A nanobody against the phosphohistidine phosphatase SixA

A glutamate on one of the target's helices is the most distinctive residue of this site, an acidic side chain sitting among alanine, tryptophan and leucine neighbours, with further acidic residues in the loops nearby. The target is the phosphohistidine phosphatase SixA from Paludisphaera, and the binder is a nanobody. All the structures and binding effects described here come from computation, with none measured at the bench.

Target sequence: MWELYIVRHGIAVDRGTPGIPDDERPLTPRGEKRMREVAAGLAALELPVDRIASSPLPRARRTAEILAHGLRMAADVEIAAVLRAESTARDVAEWLGLQPEAPLMIVGHNPTLDELLSLLLLDDPRALRFEFKKGGVACLRRPSSDGERHVLEWLAPPKLLRRLGDD

Starting nanobody: QVQLVESGGGLVQAGGSLRLSCAASGYTSSDNHRGWFRQAPGKEREGVAAMFLESGRTLYADSVKGRFTISRDKGKNTVYLQMDSLKPEDTATYYCAASEGSFFVNRFKQWGQGTQVTVSS

Predicted starting complex, target first:
């Protein structure tokens, strides 16, 4: 049994900003600051994860870099094309099935992450009425037995995590 | 319950090829997937390739894409892993695995004993 951490990237420059293609939108300075605060909150939980994979898009990649740094991960951020915005929840779930049997953090995009959470918990990408906030995190426990669904351990909006890091 | 036996491992020079076989025996009405995994000493076991038996759809780890090919002989209930352009970092024990679970929760419950692949530089 091991943990999966699902993270929606932090606050990025708005869509349609002149001069910035949608797939090149970076985190805003506020987005970076808030992600560092989220990372501090996650660090307080002493998570047993030392591996993080990210969408190749700049806003996700930068989110992952901030998290890896704040969590003191030894390994570099891995880039996984399947985590990009266009991928389906099914694509991501299939990719997860090939990953090493160890705790993993992934950084991606909505609506794919909302649908992934629903798919892993309920075997239906549209069953769960939930929306990840930017910088929000879910922790699932991955079953070791074939046919068992993931178990939701916790789900935290970014504000909760940032406040946890204040202490 | 399905039983899996791997064969075809061995020693090969970098740039060479090997073909692994995974013969399945036994029966299950919900047998959905076959996968190849590998584990190098001191590392976690990782997925290499998988096949959905009903559709024939295949998946590959990025590290092997374009070099490895998973295939099936339906008549013999055997799955193969063709490994081309082998590199020293492909050195590992290779395991065949089977899943009987949900299509969207790809957990492999049945495992073979493994076959060693060693790629010399």
């Amino acid at each position: 049994m091991w943990e999966l951490y699902i993270v929606r990237h932090g606050i990025a420059v708005d869509r349609g900003t002149p001069g910035i293609p949608d797939d090149e939108r970076p985190l805003t300075p506020r987005g970076e600051k808030r992600m560092r605060e989220v990372a501090a909150g996650l660090a307080a939980l002493e998570l047993p994860v030392d591996r993080i994979a990210s969408s190749p898009l700049p806003r996700a990649r930068r989110t992952a870099e901030i998290l890896a740094h704040g969590l003191r991960m030894a390994a570099d951020v891995e880039i996984a094309a399947v985590l990009r915005a266009e991928s389906t929840a099914r694509d991501v779930a299939e990719w997860l099935g090939l990953q090493p049997e160890a705790p993993l953090m992934i950084v991606g995009h909505n609506p794919t992450l909302d649908e992934l959470l629903s798919l892993l918990l309920l075997d239906d990408p549209r069953a769960l009425r939930f929306e990840f906030k930017k910088g929000g995190v879910a922790c699932l426990r991955r079953p070791s037995s074939d046919g068992e669904r993931h178990v939701l351990e916790w789900l935290a909006p970014p504000k909760l995590l940032r406040r946890l890091g204040d202490d | 319950q399905v039983q899996l036996v791997e064969s075809g491992g061995g020693l090969v020079q970098a740039g060479g090829s090997l073909r692994l076989s995974c013969a399945a025996s036994g029966y299950t009405s919900s047998d959905n997937h076959r996968g190849w995994f590998r584990q190098a000493p001191g590392k976690e076991r990782e997925g290499v390739a998988a096949m959905f038996l009903e559709s024939g759809r295949t998946l590959y780890a990025d590290s092997v894409k374009g070099r490895f090919t998973i295939s099936r002989d339906k008549g013999k209930n055997t799955v193969y892993l063709q490994m081309d352009s082998l590199k020293p970092e492909d050195t590992a024990t290779y395991y065949c695995a089977a899943s009987e679970g949900s299509f969207f929760v790809n957990r492999f419950k049945q495992w073979g004993q493994g076959t060693q692949v060693t790629v010399s530089s």

Numbering runs sequentially along each chain and follows no antibody convention. The glutamate is the target's Glu94. In the starting model, the binder's CDR2 lays Phe52 and Leu59 against it, while Arg57 forms salt bridges with both Glu94 and Asp91. Binder framework residues 44 to 47 run alongside the target from Leu98 to Ala102. In CDR3, Ser102 hydrogen-bonds to the target's Asp123 and Phe103 rests against its Arg90. Each trial modifies the parent, meaning the best design up to that point.

1. F104A, in CDR3, gives a better predicted binder. The phenylalanine only grazes the target's Ala93, whereas the alanine settles against it. The rest of the loop engages too: the binder's Val105 meets Asp123, and its Arg107 reaches Pro143 and forms a salt bridge with Glu101. The ring probably holds CDR3 off the surface, and a methyl group lets it come closer. This variant becomes the parent.

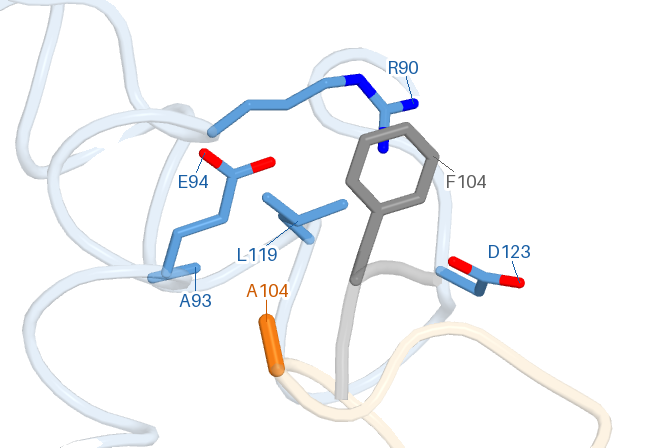
F104A near the target's Arg90, Ala93, Glu94, Leu119 and Asp123, with the old side chain in gray, the new one in orange and target residues in blue. In every panel, a dashed line is a polar contact in that particular model; only those that persist from model to model count as bonds in the text.

2. H33R and F52R together outperform the parent in silico. His33 in CDR1 has no lasting contact, and Phe52 in CDR2 offers the target's Glu94 only a nonpolar face. Both arginines form salt bridges with that glutamate, and Arg52 also keeps the close packing. The nanobody repositions, giving up framework contacts with the target's Glu101 and Ala102 while bringing its Phe37 onto Leu98 and its Leu59 onto Trp95. Charge complementarity is the likely benefit, though this trial cannot divide the credit. Both substitutions are kept.

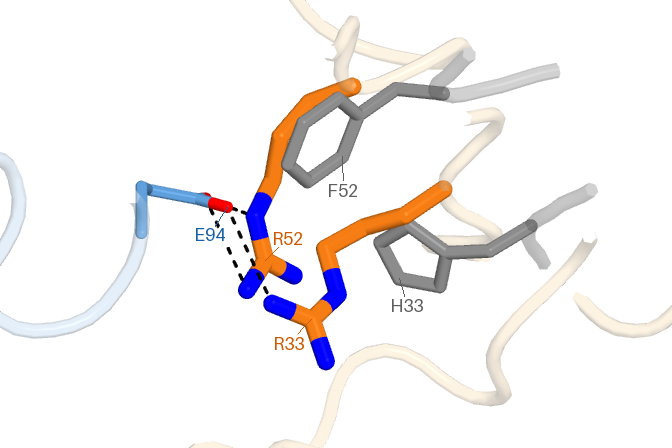
H33R and F52R beside the target's Glu94.

3. With G101S, the design is a much poorer predicted binder. Gly101 in CDR3 makes no consistent contact, yet with serine there the model cannot place the nanobody reliably. The contacts do not explain this. Glycine may allow a backbone shape that this version of the loop needs, and it stays in the parent.

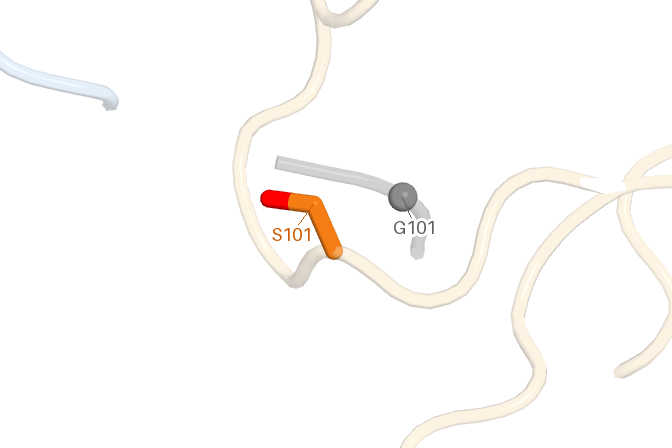
G101S, with the variant laid onto the earlier design's pose and no target residue close enough to draw.

4. R57F underperforms badly in silico. Arg57 in CDR2 pairs with the target's Asp91, and the phenylalanine variant has no trustworthy binding arrangement. The cause could be the lost charge or the arrival of a rigid, nonpolar ring beside acidic residues, and this result alone cannot distinguish them. The parent is unchanged.

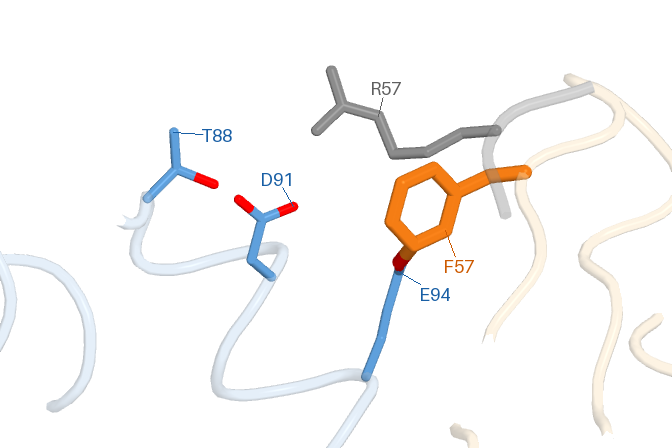
R57F near the target's Thr88, Asp91 and Glu94.

5. R57S leaves predicted binding about level. Serine loses the same salt bridge to Asp91 and makes no replacement contact, and the binder's Asp62 also loses its hydrogen bond to the backbone of the target's Ala81. The bridge therefore looks dispensable, which points to the ring itself as the trouble in trial 4. With nothing gained, the parent keeps Arg57.

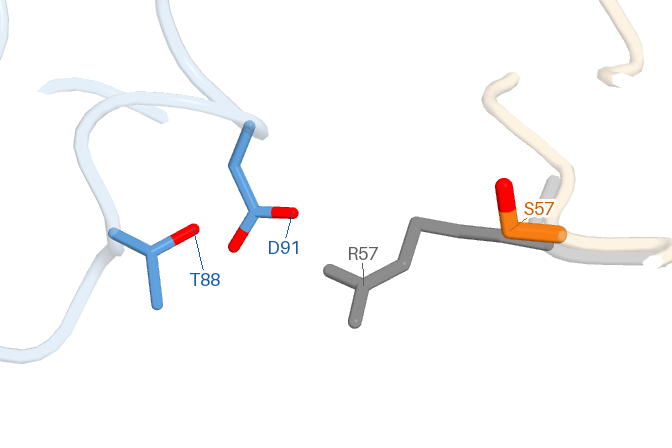
R57S near the target's Thr88 and Asp91.

6. Combining R52G with F103I makes a poorer predicted binder. Glycine gives up both the packing and the salt bridge at the target's Glu94, although the binder's Arg57 takes up a bridge there. In CDR3, isoleucine keeps the phenylalanine's contacts with Arg90, Ala93, Glu94 and Leu119 but lacks its backbone hydrogen bond to Asp123. The binder's Ala104 also loses a backbone bond to His150, and its Arg107 lets go of Asp146. Either substitution could be responsible, and neither is kept.

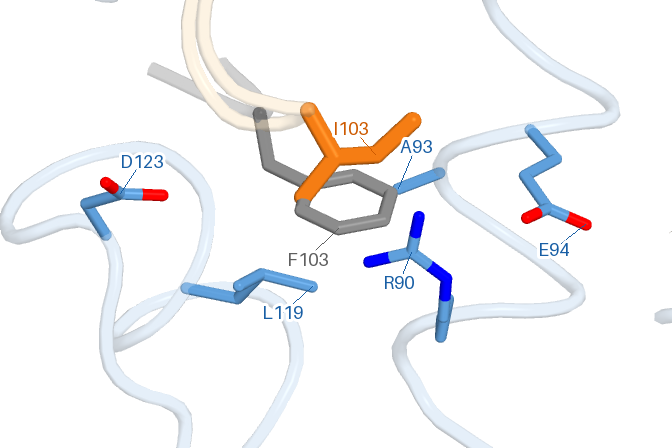
F103I among the target's Arg90, Ala93, Glu94, Leu119 and Asp123.

7. The pair R33G and K109H falls far below the parent in silico. Glycine removes a salt bridge to the target's Glu94, while histidine in CDR3 lies more closely against Asp146 than the lysine does. The nanobody moves, so that its Phe37 leaves Leu98 and its Arg52 stops packing against Glu94 and comes near the like-charged Arg90. A more flexible CDR1 or the weaker positive charge at 109 might underlie the move, but the two are not separated here. Both are dropped.

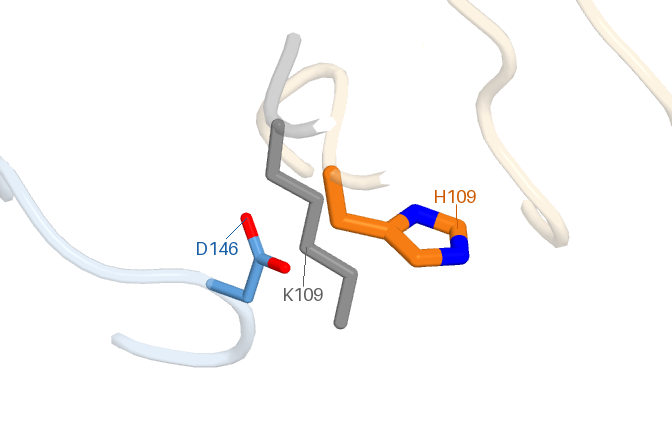
K109H beside the target's Asp146.

8. F103G on its own yields a much poorer predicted binder. In this parent, Phe103 spans the target's Arg90, Ala93, Glu94 and Leu119, and its backbone hydrogen-bonds to Asp123. Glycine retains only a glancing contact with Asp123. The binder sits differently, and the damage extends beyond CDR3, with Arg33 losing its bridge to Glu94 and Arg52 its packing there. The ring seems to steady this arrangement of the interface, and it remains.

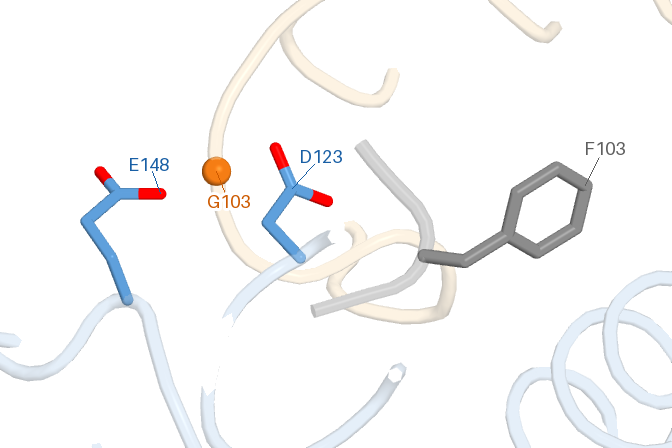
F103G near the target's Asp123 and Glu148, with the old binder laid onto the new pose.

9. R107I with K109R underperforms in silico. Arg107 is well matched to the target's polar loops, bridging to Glu101 and Asp146, hydrogen-bonding to the backbone of Ser144 and lying along Ser144 and Ser145. Isoleucine can make neither kind of polar bond with its side chain and merely brushes the helix at Ala93, Glu94 and Gly97. At 109, a faint contact with Asp146 becomes a faint one with Gly147. Losing Arg107 is the more plausible cause, though it is not tested alone. The parent stands.

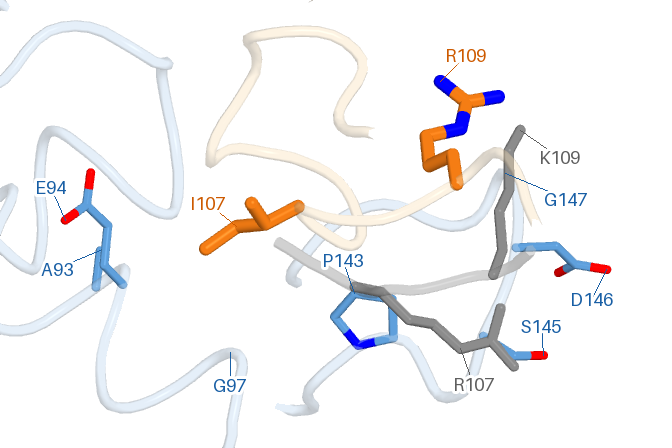
R107I and K109R with the target's Ala93, Glu94, Gly97, Pro143, Ser145, Asp146 and Gly147.

10. N106P produces a better predicted binder. Asn106 in CDR3 hydrogen-bonds to the backbone of the target's Ala93, whereas proline lays its ring against Glu94 and Gly97. A helical glycine leaves room for a compact side chain, and proline may also stiffen the loop in a useful shape. The neighbours rearrange: the binder's Ala104 reaches Leu119 and its Val105 reaches Ala93, while Ser102 releases Asp123 and Phe103 leaves Arg90. The proline is carried forward in the new parent.

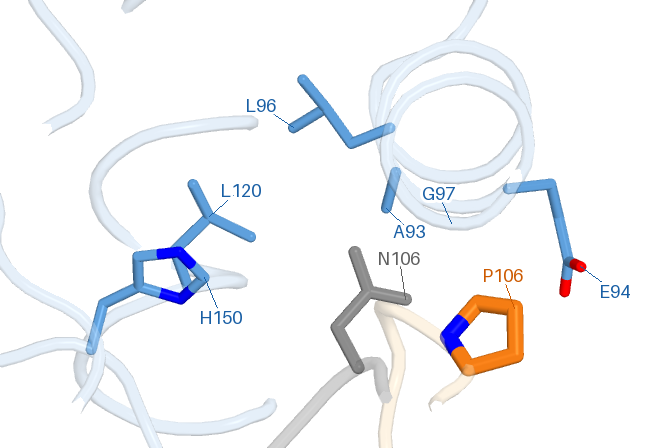
N106P among the target's Ala93, Glu94, Leu96, Gly97, Leu120 and His150.

11. R52F plus K109Q is a far poorer predicted binder. Phenylalanine still lies against the target's Glu94 but cannot form a salt bridge, and the binder's Arg33 loses its bridge as well, with Arg57 stepping in. Glutamine gives up the lysine's light contact with Asp146. Each substitution removes a positive charge facing an acidic residue, which may account for the size of the drop. Neither is retained.

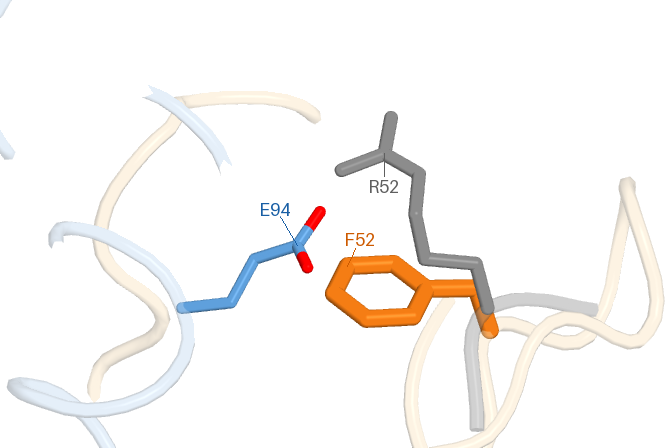
R52F beside the target's Glu94.

12. L53S makes little difference in silico. Although this CDR2 position is next to Arg52, neither leucine nor serine makes a sustained contact with the target. Its side chain appears to matter little to the interface, and the parent keeps leucine.

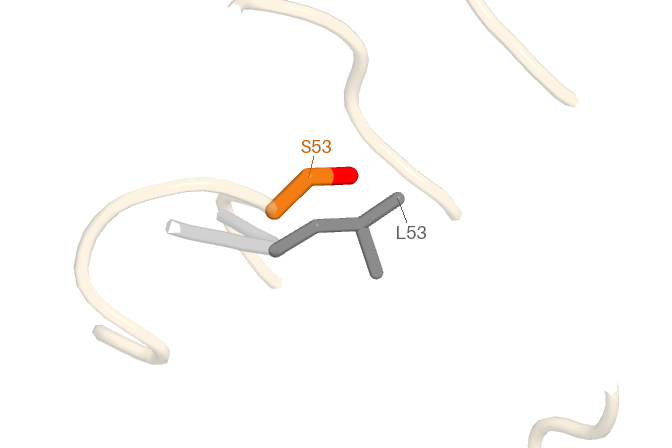
L53S, with no target residue close enough to draw.

13. Together, F103A and P106K underperform by a wide margin in silico. Phe103, which in this parent rests on the target's Gly147, becomes an alanine that just skims Asp123. Lysine loses the proline's fit against Glu94 and Gly97 and finds no partner, despite the acidic surroundings. The binder's Arg52 also stops packing against Glu94, and its Asp62 leaves Ala80 and Ala81. Losing the proline is a reasonable suspect, although two changes are involved. The parent is retained.

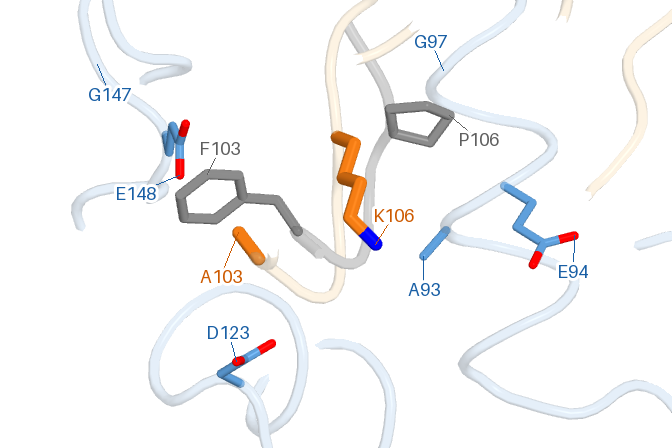
F103A and P106K with the target's Ala93, Glu94, Gly97, Asp123, Gly147 and Glu148.

14. R57G with F103G performs about as well as the parent in silico. The glycines give up the bridge to the target's Asp91 and the contact with Gly147, while the binder's Phe108 gains a contact with Gly97. The result at 57 agrees with trial 5, but F103G is very costly in trial 8. The likely difference is that, with Pro106 present, Phe103 no longer lies across the helix and has less to lose, although compensation by R57G cannot be excluded. The variant is not adopted.

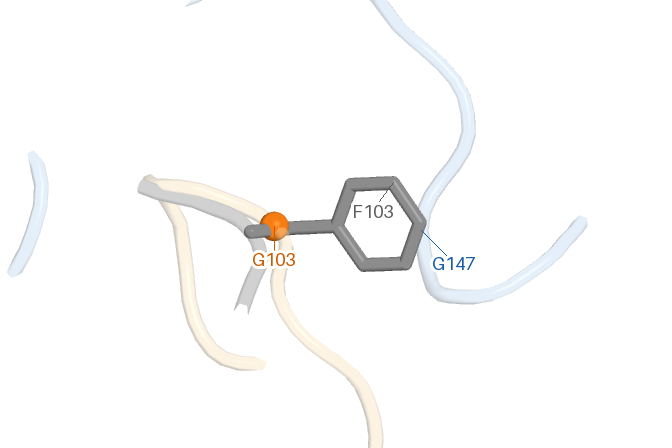
F103G beside the target's Gly147.

15. R52F, this time alone, gives a poorer predicted binder. The arginine's salt bridge and packing at the target's Glu94 both disappear, and the ring finds no stable contact. A new contact between the binder's Glu44 and the target's Pro100 does not make up for them. This isolates a contribution from Arg52, which stays. The drop is smaller than in trial 11, suggesting that K109Q adds a cost of its own there.

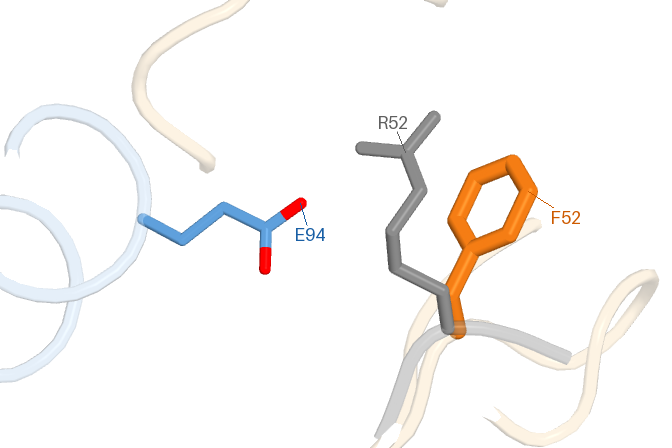
R52F next to the target's Glu94.

16. Pairing A104V with P106T makes a much poorer predicted binder. Ala104 sits against the target's Leu119, but valine ends up against Arg90, with a backbone hydrogen bond to Asp123. Threonine loses the proline's contacts with Glu94 and Gly97. Further away, the binder's Arg33 loses its bridge to Glu94, and Asp62 again leaves Ala80 and Ala81. Extra bulk at 104, lost rigidity at 106, or both may be unseating CDR3. Both are discarded.

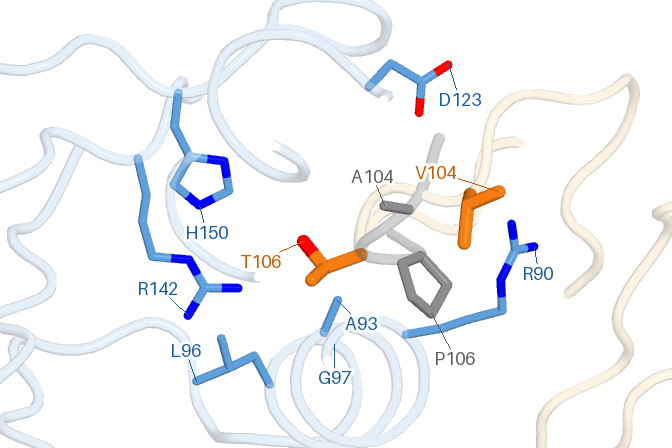
A104V and P106T with the target's Arg90, Ala93, Leu96, Gly97, Asp123, Arg142 and His150.

17. With R33V, predicted binding is essentially unchanged. Valine cannot bridge to the target's Glu94, but the binder's Arg57 takes up a bridge there, perhaps compensating. The binder also tolerates losing the packing of Arg52 on Glu94 and of Leu59 on Leu98. Arg33 thus looks replaceable in this parent, so the lost bridge alone is an unlikely explanation for trial 7. The parent keeps the arginine.

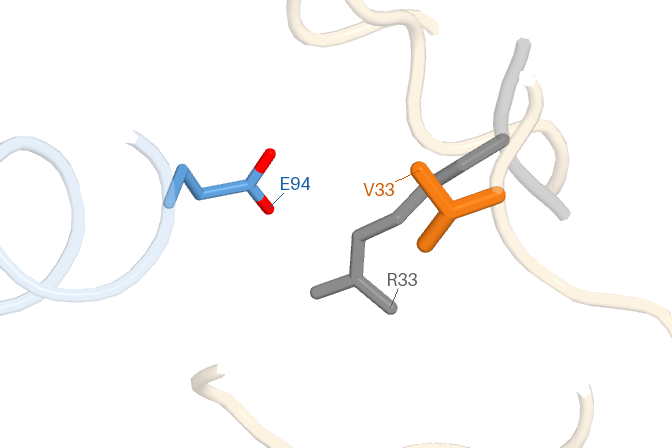
R33V beside the target's Glu94.

18. G101S combined with F103R outperforms the parent in silico. Where Phe103 only rests on the target's Gly147, arginine lies against Asp123, forms a salt bridge with it and hydrogen-bonds to the backbone of Gly147. These gains apparently outweigh its closeness to the like-charged Arg149. Ser101 lightly touches Asp146, where glycine has no contact, and the binder's Arg107 moves away from Arg142 and onto Ser144. The contacts point to Arg103, but neither substitution is tested alone in this parent. Serine's failure in trial 3 evidently depends on the surrounding loop. Both are kept.

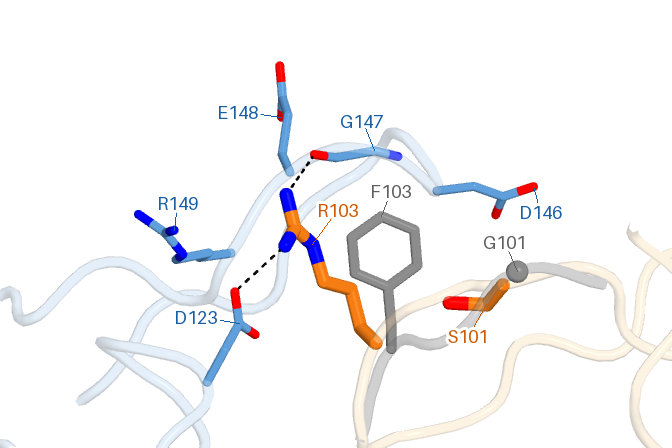
G101S and F103R with the target's Asp123, Asp146, Gly147, Glu148 and Arg149.

The design from trial 18 is the best overall. It carries H33R, F52R, G101S, F103R, F104A and N106P, is a far better predicted binder than the starting nanobody, and has a confidently modelled interface.

Final nanobody: QVQLVESGGGLVQAGGSLRLSCAASGYTSSDNRRGWFRQAPGKEREGVAAMRLESGRTLYADSVKGRFTISRDKGKNTVYLQMDSLKPEDTATYYCAASESSRAVPRFKQWGQGTQVTVSS

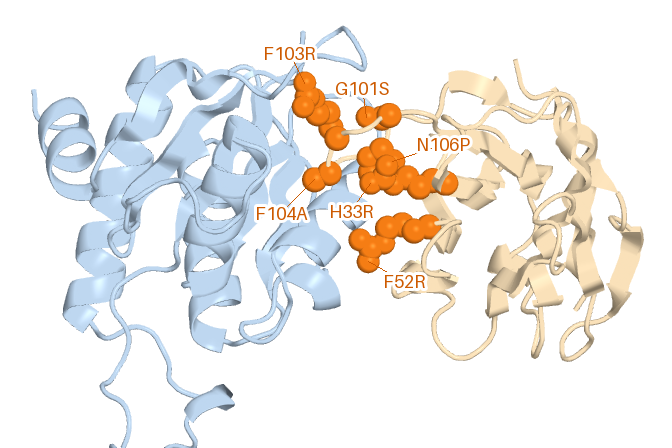
The whole final complex, with the target in pale blue, the binder in pale orange and the side chains that differ from the start as orange spheres.

The predictions favor a binder that fits compact side chains against the target's helices and surrounds them with positive charge. The target's Glu94 is best met by arginine at binder position 52. Arg33 adds support there and Arg57 pairs with Asp91, though each can be replaced individually. On the loop side, the models favor Arg103 for the target's Asp123, and Arg107 and Lys109 for Asp146, with the evidence for all three resting on paired substitutions.

Between these charges, the preferred CDR3 has a small Ala104 against the target's Leu119, Val105 against Ala93, Leu96 and His150, and a rigid Pro106 against Glu94 and Gly97. The binder's Phe37, Gly47 and Leu59 hold the target's Leu98, and its Asp62 meets Ala81, though these positions are never varied. The predictions argue against phenylalanine at 52, 57 or 104, and against combinations that remove Pro106, Arg107 or Lys109. Positions 101 and 103 need judging with the rest of CDR3, since the same substitution there can fare very differently once its neighbours change.